User: The target is a Gammaproteobacteria Initiator Rep protein WH1 domain-containing protein: MKLVVKDNSLINASYSLGLVEQRIMLLAIVEARETGQGIDTDTFLEVHAQHYADRFDIDVNNAYSMLSEATQTLFNRQVTYTVHDEKRNKPEKRVVRWVSGISYVEGAGVVKLRFAPEVVPLITRLEKNFTSYELEQVKSLNTYATRLYEILVSWRSVGKVTITLEELRNNLGLIDEYSRLEAFKRRVLDLAITQINQHTDITAEYEQHKQGRVITGFTFKFKVKKDKVKITAKIETDKSDMFTVEGLNDKQLGRITRNKQFIADYNHLVSSTSPAGQDPKAWEFEMINRLKKDASQFKKRPIREYLDY

The starting design is a 67-residue minibinder: DDMTPEEKELKGFNLTFIRMLKNITPKSSRYYEPIEALEKEVEEGGVHGGSAFQFYMAMNAVLLLPQ

In silico complex, binder last:
Amino acid sequence: MKLVVKDNSLINASYSLGLVEQRIMLLAIVEARETGQGIDTDTFLEVHAQHYADRFDIDVNNAYSMLSEATQTLFNRQVTYTVHDEKRNKPEKRVVRWVSGISYVEGAGVVKLRFAPEVVPLITRLEKNFTSYELEQVKSLNTYATRLYEILVSWRSVGKVTITLEELRNNLGLIDEYSRLEAFKRRVLDLAITQINQHTDITAEYEQHKQGRVITGFTFKFKVKKDKVKITAKIETDKSDMFTVEGLNDKQLGRITRNKQFIADYNHLVSSTSPAGQDPKAWEFEMINRLKKDASQFKKRPIREYLDY
Amino acid sequence: DDMTPEEKELKGFNLTFIRMLKNITPKSSRYYEPIEALEKEVEEGGVHGGSAFQFYMAMNAVLLLPQ
């Protein structure tokens, strides 16, 4: 199958990617996000054949072959796009690779890949948009409301989802609490809906389903509150700086500031008599803010190295 | 609505990622329809914070969570 971008005179990105290559690239992005590693121009990301086989319901021996073959073909895949040459005031056609490096660890069933310098900013800007939006939407929600919001937003463009009572309880992490339906509805579900309606970009309601007298599940209906979100469409032309925090979410920034080596490296930046110097959480918050505002003060080590723990 | 050249480039590139996710998602998956709806929404209106959020939630569901 061939992916082609259409419908835009400036976005004539023309490329041909095999199915396995697409799977590898998306898995690498997801794994980088979930491990807190981030995506930059220097870091090889790993995709494991067993994970690939499990996710796509493929025999693991076939997955080994597919990943090995894709390692040979993905490196040669190109993206063609047009930018404006400011010096000459003319269009400039660029041809770049999706990846700047790729390897296969034979016997271990691992593909390692590194995204090209021209591709990294596009991924990280999309991730920044997602991260900023996620933080804004869930920052005032309790744990159950956050989890329910995430479930609903997976169907955001559909606006409706039906889920069984058992599945809903399981997704909310409810093992022994609120076992009675009325307590579950009042203390978990109704509160979560109230918070979602107050603090997020959606308005939600639900109706229950029964078989006879037994409640079996719920249908949630929701719609997006009207707000126009500007697309910030600058493509970064600069190479990734290993001392930047671009592409790091707040969980990753928190992990960085809690790293013992980071604390040792930068504890001197905050007076021991200040509020931030007297409380570990206040210190963490202060360092996260400084990292976001101007990471150039944090050059003892590549910032992302503090995530290796 | 007239988009800047940069906005058009970003829209097309982000549609590429959405279409990759759709292509790797089995049609029997409960996430196929939401991804298809997302693709249409972005084709018509462009990528914004909400569509980026939905993309990443769907990607996590397809690639990390039990189906």
């Amino acid at each position: 199958m061939k992916l082609v971008v259409k419908d835009n005179s400036l976005i004539n990105a023309s490329y041909s990617l095999g199915l396995v290559e697409q799977r590898i690239m998306l898995l690498a992005i997801v794994e980088a996000r979930e491990t807190g590693q981030g995506i930059d121009t220097d870091t090889f990301l790993e995709v494991h054949a067993q994970h690939y086989a499990d996710r796509f319901d493929i025999d693991v021996n076939n997955a080994y072959s597919m990943l090995s073959e894709a390692t040979q073909t993905l490196f040669n895949r190109q993206v063609t796009y047009t930018v404006h040459d400011e010096k000459r005031n003319k269009p400039e056609k660029r041809v770049v690779r999706w990846v700047s490096g790729i390897s296969y660890v034979e016997g271990a069933g691992v593909v390692k890949l590194r995204f090209a310098p021209e591709v990294v900013p596009l991924i990280t800007r999309l991730e920044k948009n997602f991260t900023s939006y996620e933080l804004e939407q869930v920052k005032s929600l309790n744990t159950y409301a956050t989890r329910l919001y995430e479930i609903l937003v997976s169907w955001r463009s559909v606006g409706k989802v039906t889920i069984t009572l058992e599945e809903l309880r399981n997704n909310l992490g409810l093992i022994d609490e609120y076992s009675r339906l009325e307590a579950f509805k009042r203390r978990v579900l109704d509160l979560a809906i109230t918070q979602i309606n107050q603090h997020t970009d959606i308005t939600a309601e639900y109706e229950q389903h029964k078989q006879g007298r037994v409640i079996t599940g719920f249908t949630f209906k929701f719609k997006v509150k009207k707000d126009k979100v500007k697309i910030t469409a600058k493509i970064e032309t600069d190479k990734s700086d290993m001392f930047t925090v671009e592409g790091l979410n707040d969980k990753q920034l928190g992990r960085i500031t809690r790293n013992k080596q980071f604390i040792a490296d930068y504890n001197h930046l905050v007076s021991s008599t200040s509020p931030a110097g007297q409380d570990p959480k206040a210190w963490e918050f202060e360092m996260i803010n400084r990292l976001k505002k101007d990471a150039s003060q944090f050059k003892k080590r590549p910032i992302r190295e503090y995530l290796d723990y | 609505d007239d988009m800047t050249p940069e906005e058009k480039e970003l829209k097309g590139f982000n549609l590429t990622f959405i279409r990759m996710l759709k292509n790797i998602t089995p049609k029997s998956s409960r996430y196929y329809e939401p991804i298809e709806a997302l693709e249409k929404e972005v084709e018509e209106g462009g990528v914004h914070g909400g569509s980026a959020f939905q993309f990443y939630m769907a990607m996590n569901a397809v690639l990390l969570l039990p189906q």

Where does it sit?

Advisor: Its first helix lies against a largely hydrophobic patch that includes target Leu26, Trp98, Leu122 and Leu126. The second meets target Trp155 to Val158, and the third reaches from target Tyr133 and Val153 to Val30 and Arg55. All structures and binding outcomes here come from computation, not measurement.

User: Call the best design so far the template. What does Gly49Ser do?

Advisor: Binder Gly49, in a loop, grazes target Asn129 and Tyr133. Predicted binding is essentially unchanged, so the starting design remains the template. Serine rests against Tyr133, but binder Gln54 loses a hydrogen bond to the target Ser157 backbone, possibly offsetting that gain.

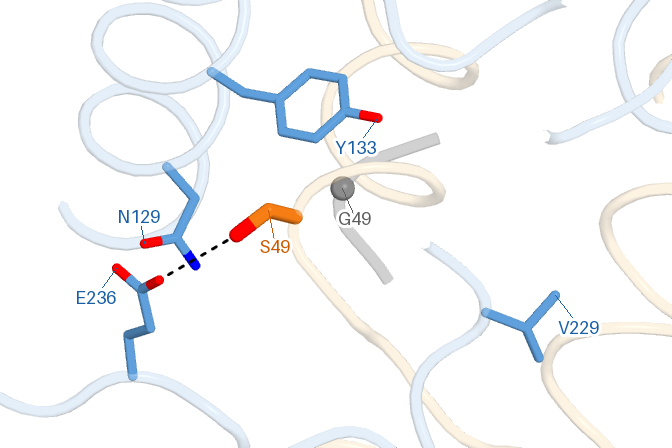
Gly49Ser near target Asn129 and Tyr133, with the old residue gray, the new one orange and target residues blue. Only one of the repeated predictions is pictured each time, with dashes for its possible hydrogen bonds; the text follows the consensus of the predictions, so the two can differ.

User: And Ala58Leu?

Advisor: Binder Ala58, in the third helix, has no consistent target contact. The edit is predicted to improve binding, and this mutant becomes the template. Leucine reaches target Ser154, whose backbone also gains a hydrogen bond from binder Gln54. The larger side chain probably fills space that alanine leaves empty.

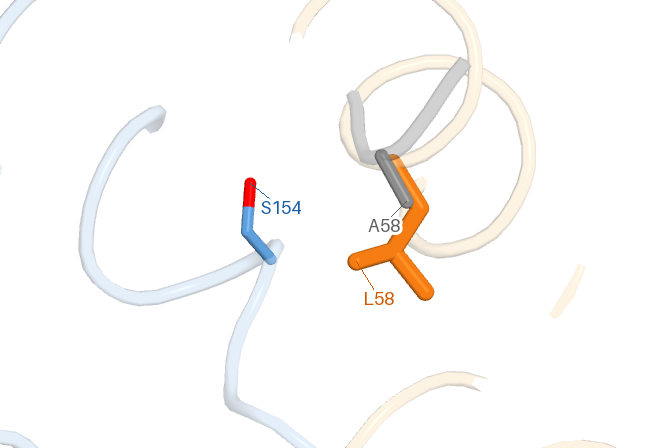
Ala58Leu beside target Ser154.

User: What about Glu33Met?

Advisor: Binder Glu33, in the second helix, leans on target Val158. The predicted effect is strongly negative, so glutamate stays. The mutant cannot be placed reliably on the target, leaving no new contacts to interpret. The old contact alone does not explain so large a loss.

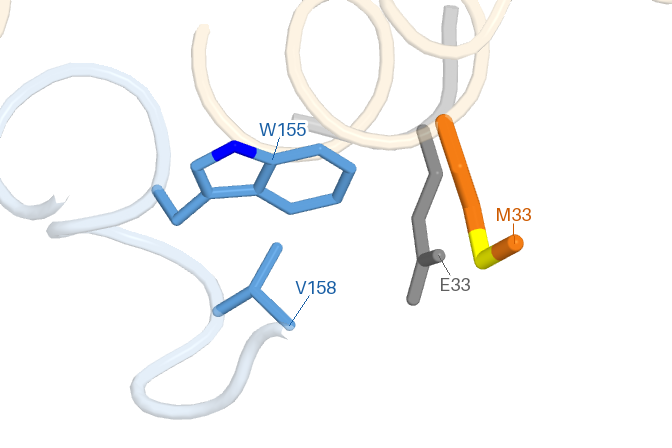
Glu33Met overlaid on the template's pose, near target Trp155 and Val158.

User: How do Thr16Ala and Gly49Asp fare together?

Advisor: Binder Thr16, in the first helix, touches target Leu10, while Gly49 skims target residues including Phe130 and Tyr133. The pair is predicted to impair binding greatly and is dropped. Ala16 only brushes target Leu10 and Ser14, Asp49 meets target Tyr133, and the binder shifts, losing contacts made by its Met20, Ala52 and Met57. Lost threonine packing or the added charge could be responsible, but neither edit is isolated.

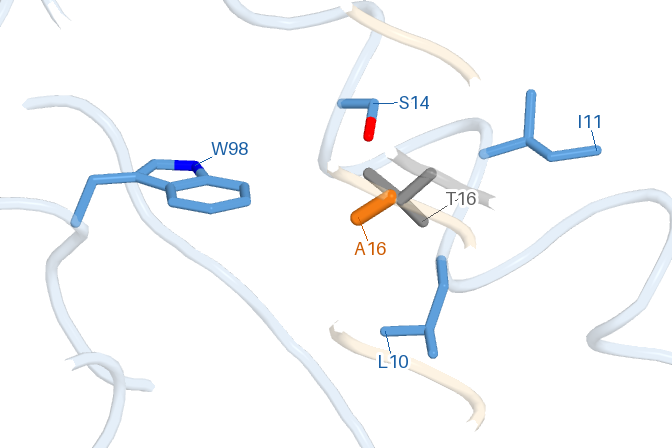
Thr16Ala among target Leu10, Ile11, Ser14 and Trp98.

User: What happens with Phe53Asn?

Advisor: Binder Phe53, in the third helix, sits among target Phe130, Tyr133, Glu134, Tyr149 and Val153. The edit is predicted to impair binding severely, and the template stands. No dependable bound arrangement emerges. A small polar amide probably cannot replace a ring in this aromatic pocket.

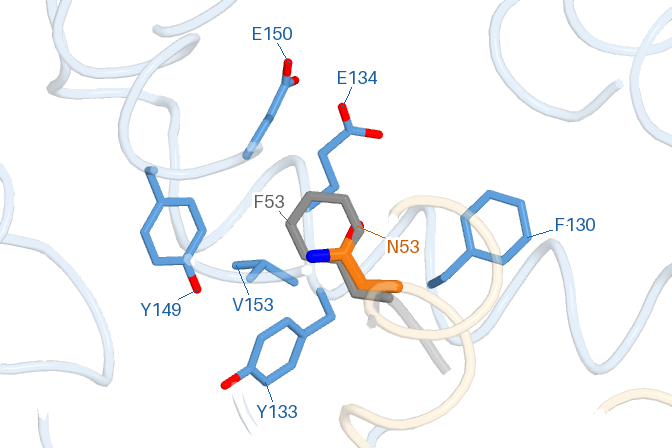
Phe53Asn overlaid on the template's pose, among target Phe130, Tyr133, Tyr149 and Val153.

User: And Glu6Leu?

Advisor: Binder Glu6, early in the first helix, makes no lasting contact with the target. The predicted effect is neutral, so the edit is left out. Leucine reaches target Arg125, but elsewhere contacts are both gained and lost, apparently with little net benefit.

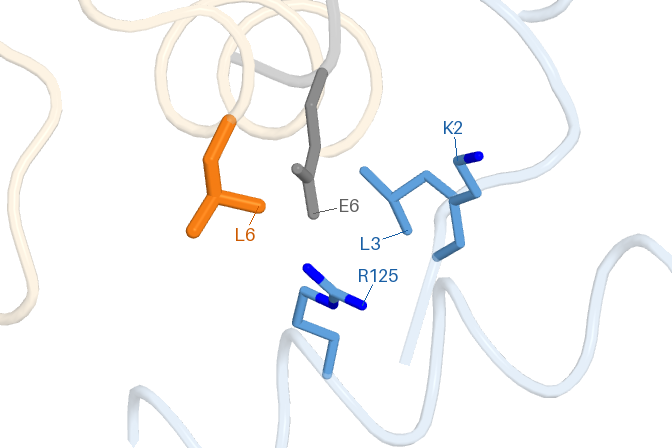
Glu6Leu near target Lys2, Leu3 and Arg125.

User: What does His48Thr do?

Advisor: Binder His48, in a loop, lightly touches target Arg156 and Ile231. Predicted binding hardly moves, and histidine stays. Threonine makes the same faint contacts, suggesting that neither side chain contributes much.

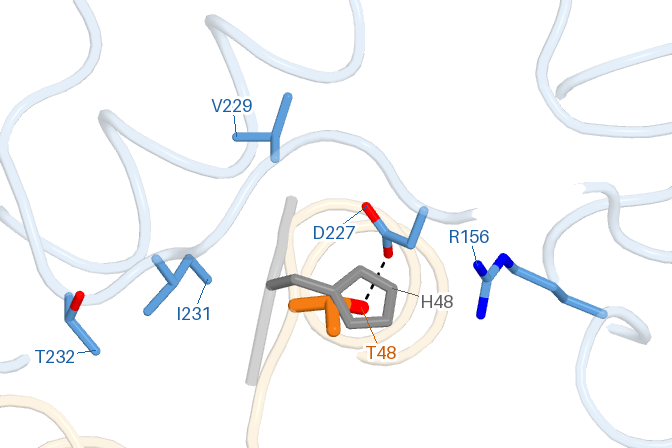
His48Thr near target Arg156, Val229 and Ile231.

User: How about Asn14Leu with Asn60Arg?

Advisor: Binder Asn14, in the first helix, grazes target Leu126, and Asn60, in the third, hydrogen-bonds to target Glu34. The predicted effect is positive, and both edits enter the template. Binder Leu14 now nestles against Leu126, as do Leu10 and Phe13, while Phe55 loses that contact. Binder Arg60 forms a salt bridge with Glu34, and binder Glu9 gains one with target Arg125. Hydrophobic packing and charge pairing are both plausible causes, and the credit cannot be assigned to either edit alone.

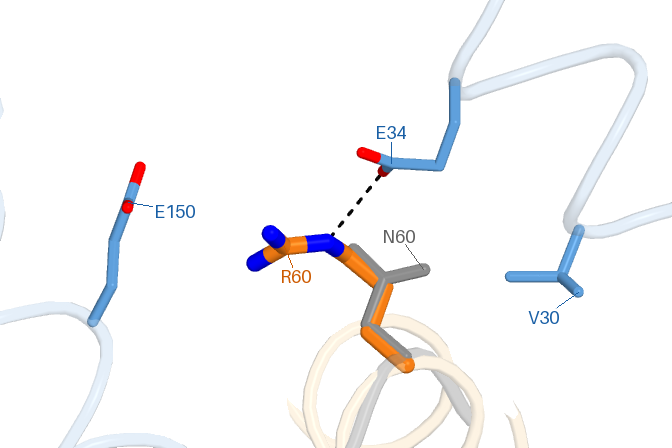
Asn60Arg near target Val30, Glu34 and Glu150.

User: And Leu10Val in the binder?

Advisor: This first-helix leucine lies against target Arg125 and Leu126. The edit is predicted to leave binding much the same and is not kept. Valine retains only the Arg125 contact, so reaching Leu126 from here seems dispensable.

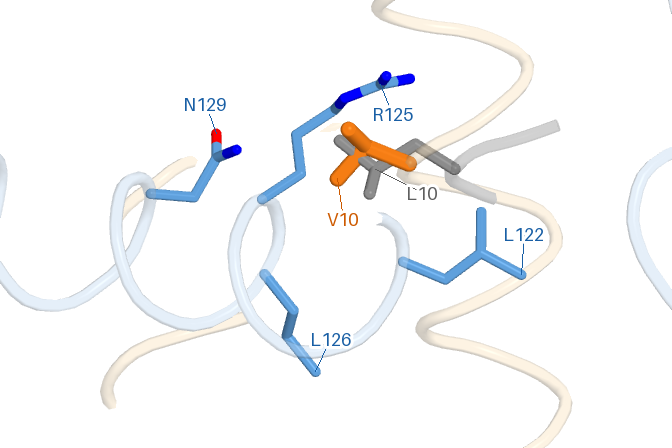
Leu10Val near target Leu122, Arg125 and Leu126.

User: What about Phe17Leu?

Advisor: Binder Phe17, in the first helix, presses against target Leu26, Ile29 and Trp98. The edit is predicted to improve binding, making this mutant the template. Leucine itself only brushes target Leu26 and Leu126. However, binder Phe13 now meets target Trp98, and binder Thr16 touches target Ser14 and hydrogen-bonds to the backbone of target Leu10. The smaller side chain may let its neighbors settle closer.

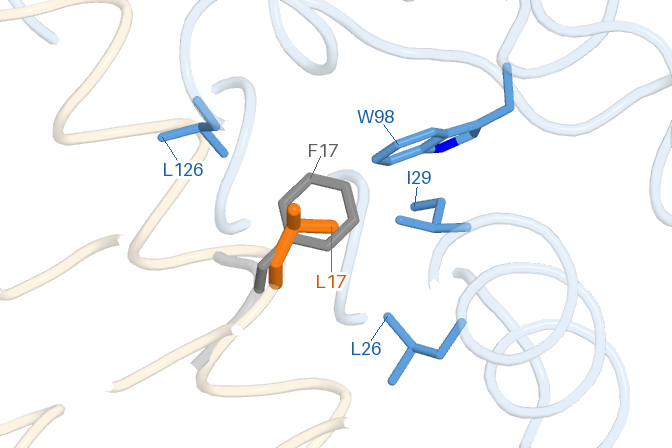
Phe17Leu among target Leu26, Ile29, Trp98 and Leu126.

User: How does Glu9Ile fare?

Advisor: Binder Glu9, in the first helix, touches target Leu122 and pairs with target Arg125. The predicted effect is large and negative, so glutamate is retained. The mutant has no trustworthy placement on the target. Isoleucine cannot form the salt bridge, which may matter in this template.

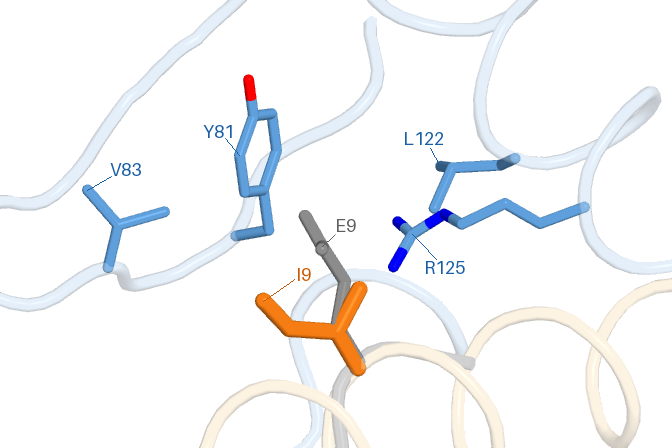
Glu9Ile overlaid on the template's pose, near target Leu122 and Arg125.

User: And Phe53Trp?

Advisor: Binder Phe53 still occupies the pocket around target Phe130, Tyr133 and Tyr149. Predicted binding is about equal, and phenylalanine stays. Tryptophan keeps the old contacts and adds target Gln137 and Glu150. Taken with Phe53Asn, this suggests that the pocket needs a bulky hydrophobic group but gains little from extra size.

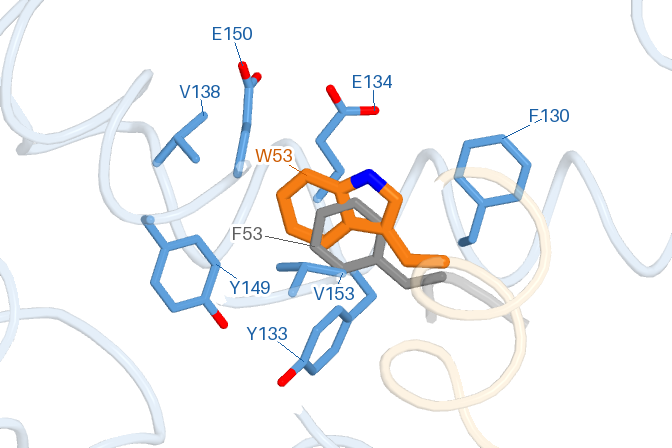
Phe53Trp among target Phe130, Tyr133, Tyr149 and Glu150.

User: What do Ala37Ser and Leu63Phe do together?

Advisor: Binder Ala37, in the second helix, touches target Ser157. Binder Leu63, in the third, lies against target Leu26, Leu27, Val30 and Phe56, with its backbone hydrogen-bonded to target Arg55. The predicted effect is neutral, and neither edit carries forward. Serine adds a hydrogen bond to the Ser157 backbone, while phenylalanine keeps leucine's contacts and also leans on Arg55. Nearby, binder Arg60, Val62 and Leu64 lose contacts, perhaps canceling the gains.

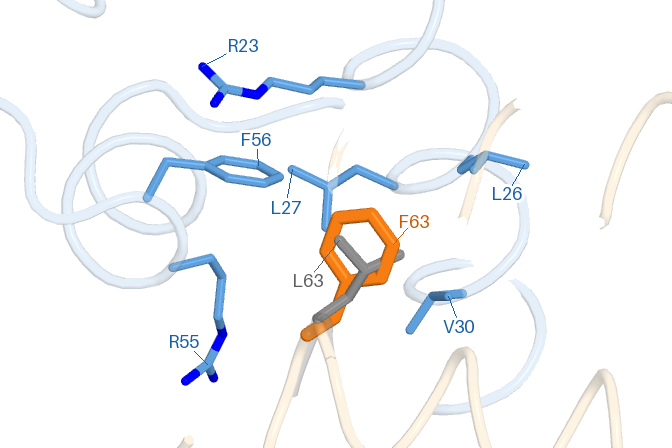
Leu63Phe among target Leu26, Leu27, Val30, Arg55 and Phe56.

User: What about Arg19Phe?

Advisor: Binder Arg19, in the first helix, rests on target Ile11. No appreciable change in binding is predicted, so the template holds. The ring keeps Ile11 and adds target Tyr15, but binder Phe13 loses target Trp98 and Val119, and binder Thr16 loses its hydrogen bond. This looks like an even trade.

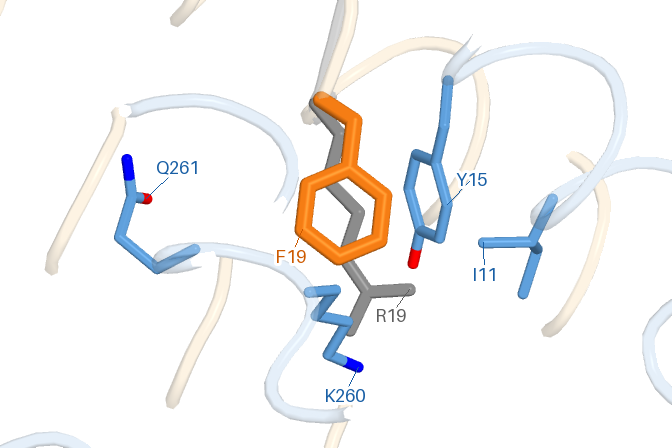
Arg19Phe near target Ile11 and Tyr15, with the template overlaid on the mutant's pose.

User: Which design ranks highest overall?

Advisor: The one carrying Asn14Leu, Phe17Leu, Ala58Leu and Asn60Arg. It is predicted to bind far better than the start, with a confidently modelled interface. Its sequence is: DDMTPEEKELKGFLLTLIRMLKNITPKSSRYYEPIEALEKEVEEGGVHGGSAFQFYMLMRAVLLLPQ

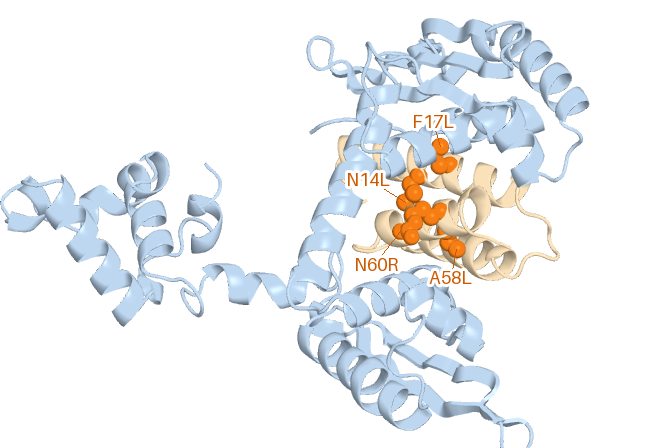
The final complex, with the target pale blue, the binder pale orange and side chains that differ from the start as orange spheres.

User: What does this target want from a binder?

Advisor: The predictions favor hydrophobic faces on the first and third helices, flanked by complementary charges. Binder position 53 suits an aromatic ring, and leucine beats alanine at 58 and phenylalanine at 17. Leucine at 14 and arginine at 60 are favored as a pair, facing target Leu126 and Glu34. Binder Phe13, Met20, Ile24, Tyr56 and Met57 supply further modelled packing, though no mutant tests them, and position 63 appears to accept leucine or phenylalanine.

The predictions argue against a small polar residue at 53, hydrophobic replacements for binder Glu9 or Glu33, and combining Thr16Ala with Gly49Asp. Extra contacts at peripheral positions such as 6, 19 and 49 bring no clear predicted benefit, so judge each side chain by what happens across the whole interface.